The target was a lytic transglycosylase subunit from Pseudomonas, possibly just one domain of it. Its binding site combined a stretch of strand and loop near the start of the chain with the faces of several helices.

Target sequence: MLFAIALQESGARLRGHLMPWPWTLNVAGKPQRFARRDEACAALKQALIRHDPKRIDVGLGQTNLGYHPDRYHSACEALDPRANLAVTAALLRAHYADSGDWAVAAGRYHRPAGGKPAARYRRQFSQHWQRVQAVVASPRGPQP

Starting binder, a 63-residue minibinder: DEEKQRRDFADTIEALIEFLEEKFKNNPKIRKELKKFKKEVKKASSLEELFDIYEKIIILVSQ

Predicted complex (target, then binder):
Amino acid sequence: MLFAIALQESGARLRGHLMPWPWTLNVAGKPQRFARRDEACAALKQALIRHDPKRIDVGLGQTNLGYHPDRYHSACEALDPRANLAVTAALLRAHYADSGDWAVAAGRYHRPAGGKPAARYRRQFSQHWQRVQAVVASPRGPQP
Amino acid sequence: DEEKQRRDFADTIEALIEFLEEKFKNNPKIRKELKKFKKEVKKASSLEELFDIYEKIIILVSQ
């Protein structure tokens, strides 16, 4: 689940494979990827001067800084891979508790109010999930 | 600089491995492979080596 979200949100095509990329922003609908963490942090600080934080998504899970302003100690902490994945997981679990369906939870993560944008996201997520599927990627693992 | 870039990318790969280790805690084959990759990340001396390892991890969890 969380890995499929990271692929959907921050995936970069590298060496013919879609790979989550941590130094990733979305500012007012425009995706931006950086080779270096410090470049991404500098760009993020500039984006916060020029744009509403509700228009800024950051990191592996693309956490929206306007809708989740208290999840990090600083804006650039949202680039930290461990912090970002922990926040993304917490938000997804909250949506799963409400819906009981991981695809619905993924759509609500992208758009908390639901609707057509969330449905479109669910379809895209399902496509990524199918590509990520492997014999060994069972949530329950091998059964006794 | 390039050393900081390498360390930041290595930290990213390690964070993803740790998440995957928890996700696949009931799959000994995957856990063994993830342990091996974690050691390789710690020994890697270049971005190219780190990208090679990352690609292998993606293939492992996407099969």

The binder met the site mainly through its first and third helices, and all replacements were made in the binder. Every structure and outcome here came from computational prediction, and none was measured in a laboratory.

The first mutant was S62T. Ser62, in the binder's tail, only grazed the target's Arg131, Val132 and Gln133. Predicted binding was stronger, and this became the working design. Thr62 lay lightly against target Phe3, Leu7 and Arg131, while binder Lys23 gained contact with target Trp129. The added methyl group may have suited this partly nonpolar spot, though such faint contacts explained little.

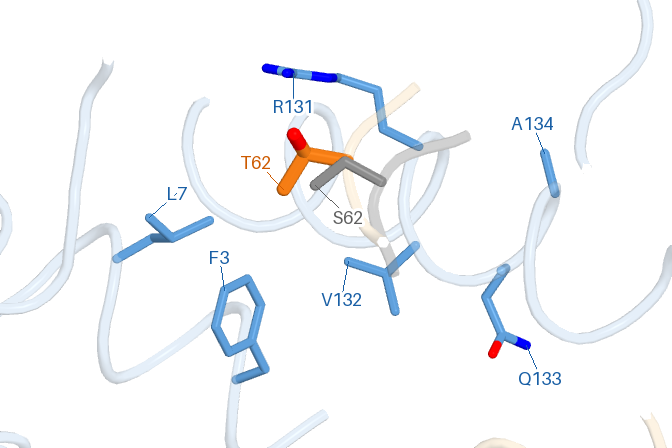
S62T near target Phe3, Leu7 and Arg131 to Ala134, with the old side chain gray, the new one orange and target residues blue. These views use one predicted model apiece and draw its polar contacts as dashes; only those that persist from model to model count as bonds in the text.

L20F/K29Q changed Leu20, which rested on target Phe3, and Lys29, which lay against target Arg140. Predicted binding was much weaker, with no reliable placement of the binder, and the pair was dropped. A rigid phenyl ring may have crowded the space that leucine filled, but neither replacement was tested alone.

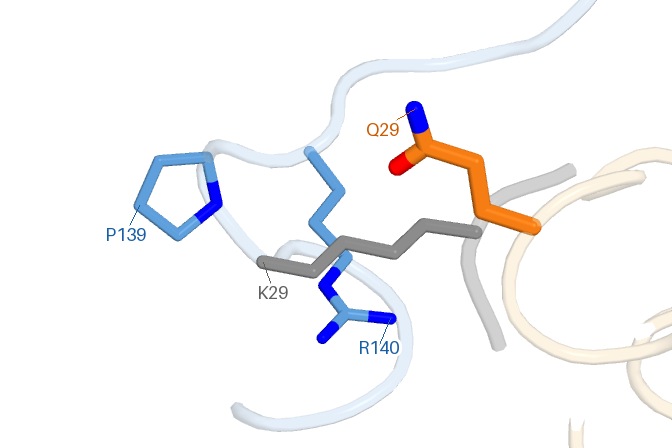
K29Q beside target Pro139 and Arg140.

T62V returned to the tail, where Thr62 brushed target Phe3, Leu7 and Arg131. This weakened predicted binding and left the binder's position uncertain, so threonine stayed. Valine has nearly the same shape, with a methyl in place of the hydroxyl. Taken with serine, the result suggested that the position favored both a branch and a polar group.

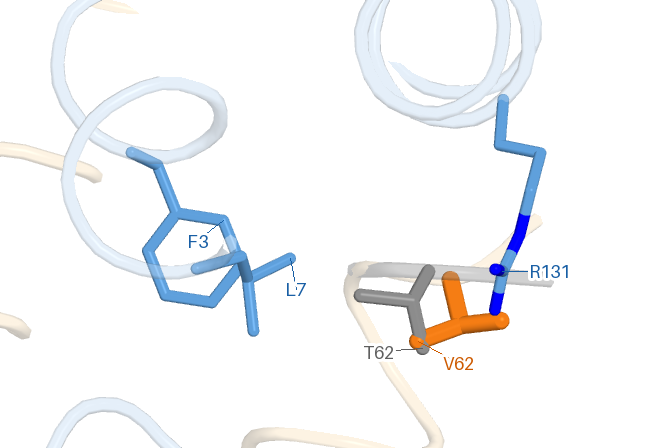
T62V laid onto the earlier design's pose, with target Phe3, Leu7 and Arg131.

E55R reversed a charge in the third helix. Glu55 formed a salt bridge with target Arg15, hydrogen-bonded to His17, and lay against both of them and Met19. The mutant was predicted to bind far more weakly and was discarded. No dependable complex emerged. Arginine would have broken the ion pair and faced another positive charge, a likely reason for the loss.

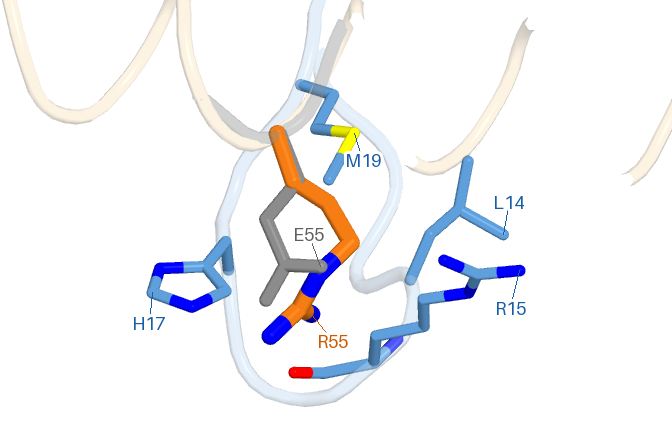
E55R overlaid on the earlier design's pose, with target Leu14, Arg15, His17 and Met19.

In F9G, the residue replaced was Phe9 of the first helix, whose ring leaned on target Trp21. Predicted binding fell sharply, the binder could not be placed with confidence, and Phe9 was retained. Glycine offers nothing to cover a tryptophan and also tends to destabilize helices, so both packing and fold may have suffered.

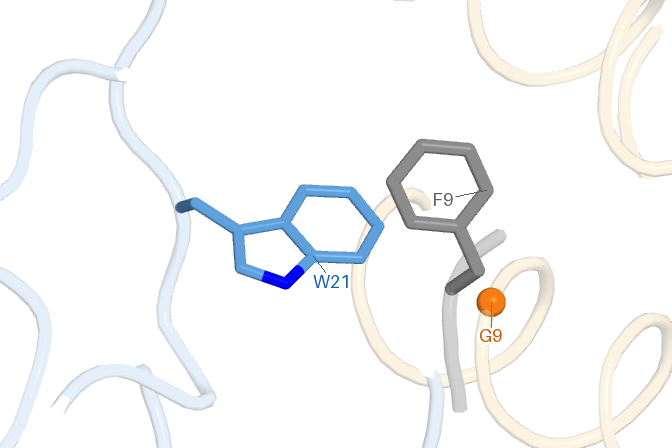
F9G next to target Trp21.

A15V/E18D altered neighbors on the same helix. Ala15 touched target Pro81 and Arg82, and Glu18 made a salt bridge with that arginine. Together the replacements strengthened predicted binding, and both entered the working design. Val15 and Asp18 kept the same partners, while binder Leu16 lost contact with target Leu85. Valine may have filled the space beside the proline better, or the shorter acid may have held the arginine with less flexibility. Their contributions could not be separated.

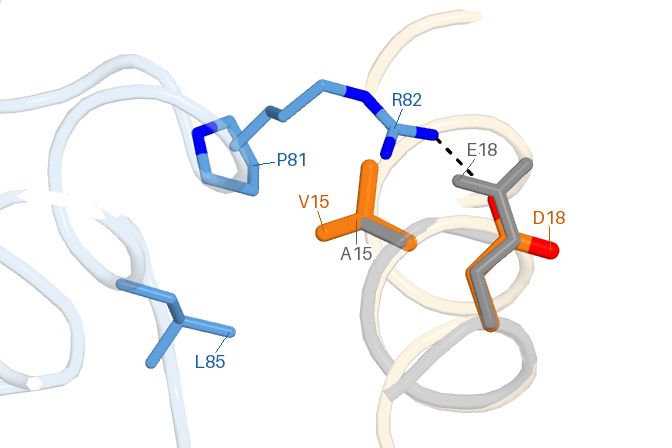
A15V/E18D with target Pro81, Arg82 and Leu85.

T12A trimmed Thr12, which sat against target Pro22 and Pro81. Predicted binding was essentially unchanged, and the working design kept threonine. Ala12 touched both prolines and also target Trp23, while binder Asp11 came close to the like charge of target Asp80. A small side chain apparently sufficed here, without any need for the hydroxyl.

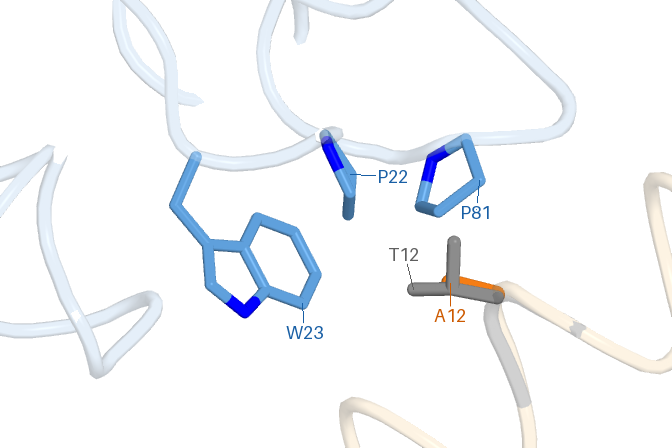
T12A among target Pro22, Trp23 and Pro81.

I30V shortened Ile30, a second-helix residue in contact with target Val135. It made no appreciable difference to predicted binding and was not adopted. Val30 only just reached Val135, suggesting that this contact contributed little.

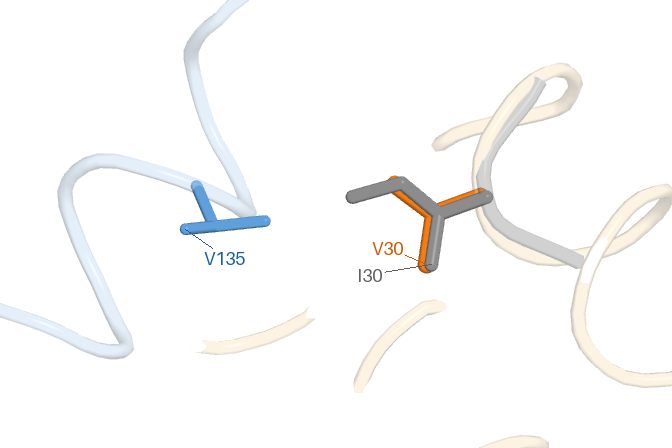
I30V opposite target Val135.

F24H/L60A changed Phe24, which covered target Val135 and Val136, and Leu60, which skimmed Val135. Much weaker binding was predicted, without a trustworthy arrangement of the two chains, and neither replacement was kept. Histidine is a more polar partner for two valines, and alanine might have loosened the binder's own packing. Either or both could have been responsible.

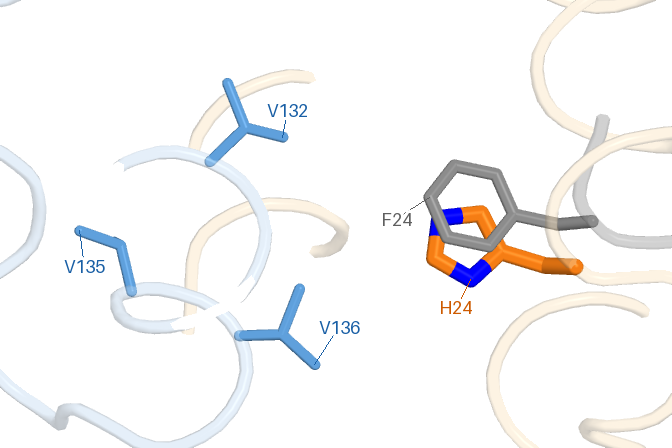
F24H facing target Val132, Val135 and Val136.

Y54W/E55R paired a larger ring with the earlier charge reversal. Tyr54 lay on target Met19 and hydrogen-bonded to the backbone of Pro20, while Glu55 engaged target Arg15, His17 and Met19. Predicted binding was far weaker, and the mutant, which found no settled position, was set aside. Tryptophan lacks tyrosine's hydroxyl, but E55R alone had already caused a large loss, so the effect of Y54W remained unknown.

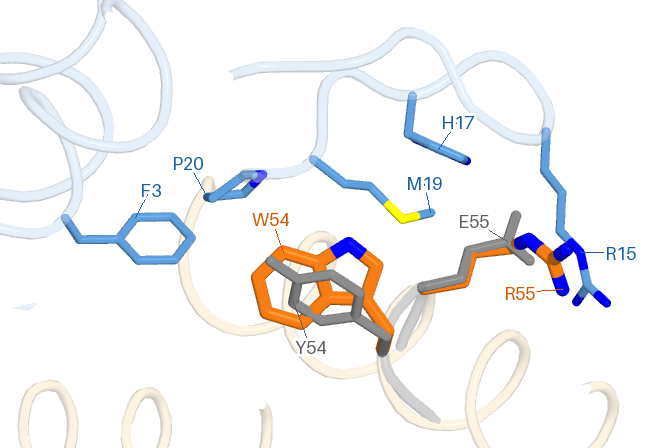
Y54W/E55R superposed on the earlier design's pose, with target Phe3, Arg15, His17, Met19 and Pro20.

K29E/I59M replaced Lys29, by now only fleetingly in contact with target Pro139, and Ile59, which rested on target His17. Predicted binding held about level, and the working design stood. Glu29 lay against target Arg140 without a salt bridge, and Met59 preserved the His17 contact. Both positions seemed tolerant, which indirectly cast suspicion on L20F in the earlier L20F/K29Q pair.

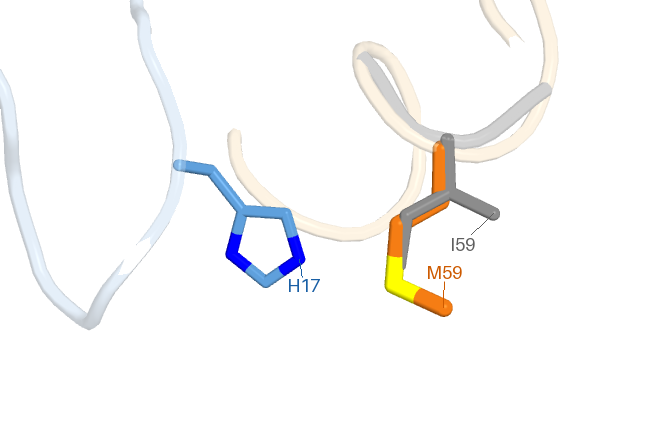
I59M against target His17.

E48K reversed the charge of Glu48, which had only marginal contact with target Arg15. The prediction was for weaker binding, so glutamate remained. Lys48 was just as peripheral. Because charges act over a distance, a positive group near Arg15 was probably unfavorable even without close packing.

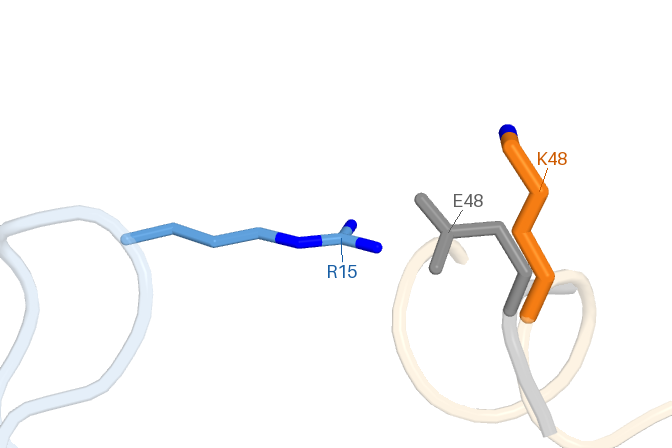
E48K near target Arg15.

K23E reversed a charge in the first helix, where Lys23 now just brushed target Met1 and Val136. Predicted binding grew stronger, and the mutant became the working design. Glu23 lay against Met1 and hydrogen-bonded to the backbone of target Met1, Leu2 and Phe3. A carboxylate can accept bonds from the exposed backbone NH groups at the start of a helix, which lysine cannot, and this probably explained the gain. Binder Asp11 also moved close to target Asp80.

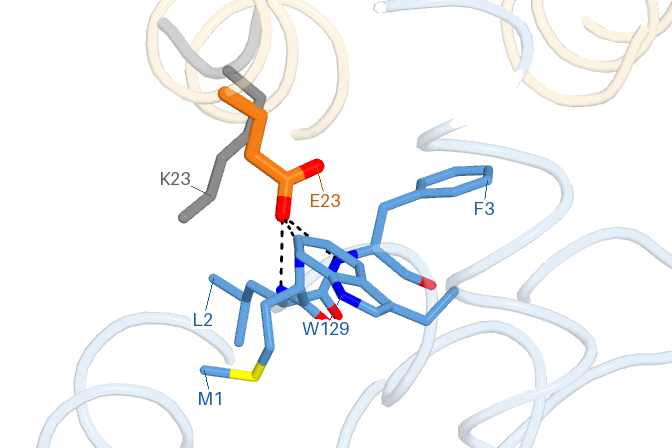
K23E with target Met1, Leu2, Phe3 and Trp129.

F51E put an acid in place of Phe51, which contacted target Arg15 and Trp21. Predicted binding stayed about the same, and phenylalanine was kept. Glu51 gave up Trp21 but touched target Leu14 and formed a salt bridge with Arg15. The new ion pair plausibly compensated for the lost aromatic packing.

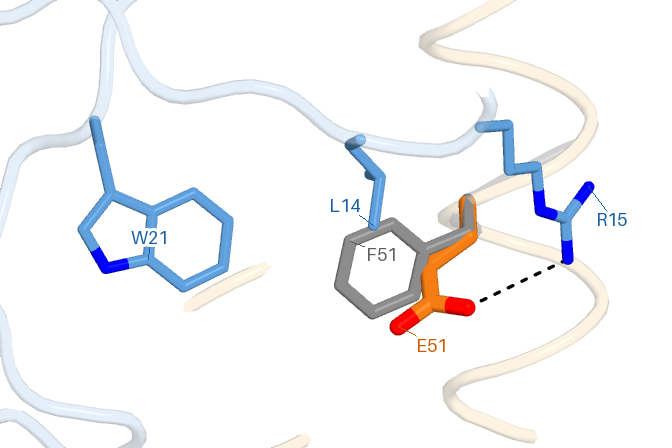
F51E beside target Leu14, Arg15 and Trp21.

D11Y replaced Asp11, whose negative charge sat near that of target Asp80. Stronger binding was predicted, and tyrosine joined the working design. Tyr11 hydrogen-bonded to Asp80 and lay against both it and target Pro81. The replacement likely relieved repulsion while adding a hydrogen-bond donor and a broad surface for packing.

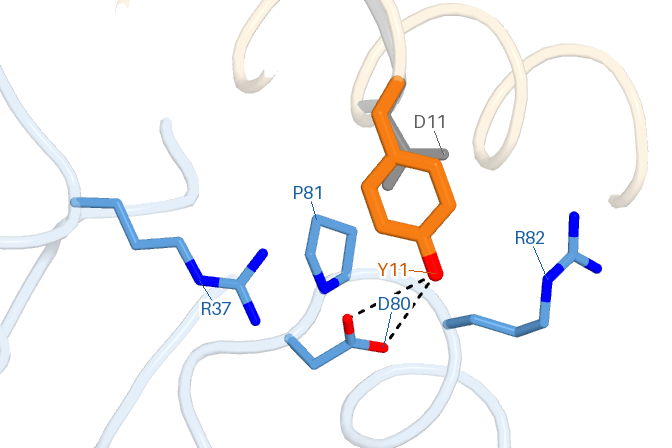
D11Y with target Arg37, Asp80, Pro81 and Arg82.

Y54L/E55M made two polar residues nonpolar. Tyr54 contacted target Met19 and bonded to the Pro20 backbone, and Glu55 held target Arg15 and His17 while touching Met19. Predicted binding dropped steeply, and the pair was not carried forward. Leu54 still touched Met19, and Met55 touched His17 and Met19, but the hydrogen bonds and the salt bridge were gone. Binder Ile59 also lost contact with His17. Nonpolar contact alone seemed insufficient along this strand, although the loss could not be assigned to one replacement.

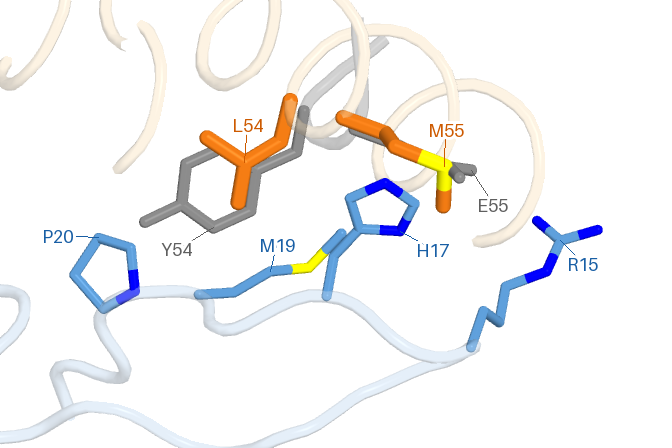
Y54L/E55M with target Arg15, His17, Met19 and Pro20.

The best design overall was therefore D11Y/A15V/E18D/K23E/S62T. It had a confidently modelled interface and much stronger predicted binding than the starting binder.

Its sequence: DEEKQRRDFAYTIEVLIDFLEEEFKNNPKIRKELKKFKKEVKKASSLEELFDIYEKIIILVTQ

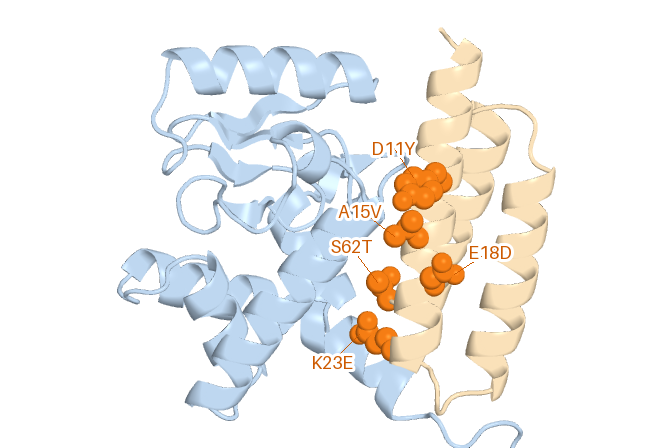
The whole final complex, with the target pale blue, the binder pale orange and the side chains that differ from the start as orange spheres.

For this target, the predictions favored nonpolar packing combined with well-placed polar groups. Along the target's strand, they favored glutamate at binder position 55 for Arg15 and His17, supported by Asp52 and by Tyr54 bonding to the Pro20 backbone. On the first helix, they favored tyrosine at 11 for target Asp80 and Pro81, valine at 15 together with aspartate at 18 for Pro81 and Arg82, and glutamate at 23 for the backbone at the start of the target chain. In the tail, threonine was preferred at 62.

The nonpolar contacts included binder Phe9 on target Trp21, Leu20 on target Phe3, and Phe24 on target Val135 and Val136, with only Phe9 tested alone. Binder positions 12, 30 and 51, and 29 and 59 as a pair, tolerated the alternatives tried. The predictions disfavored positive charge near target Arg15, an acid beside target Asp80, removal of the ring at binder position 9, and exchanging the polar pair at 54 and 55 for purely nonpolar side chains.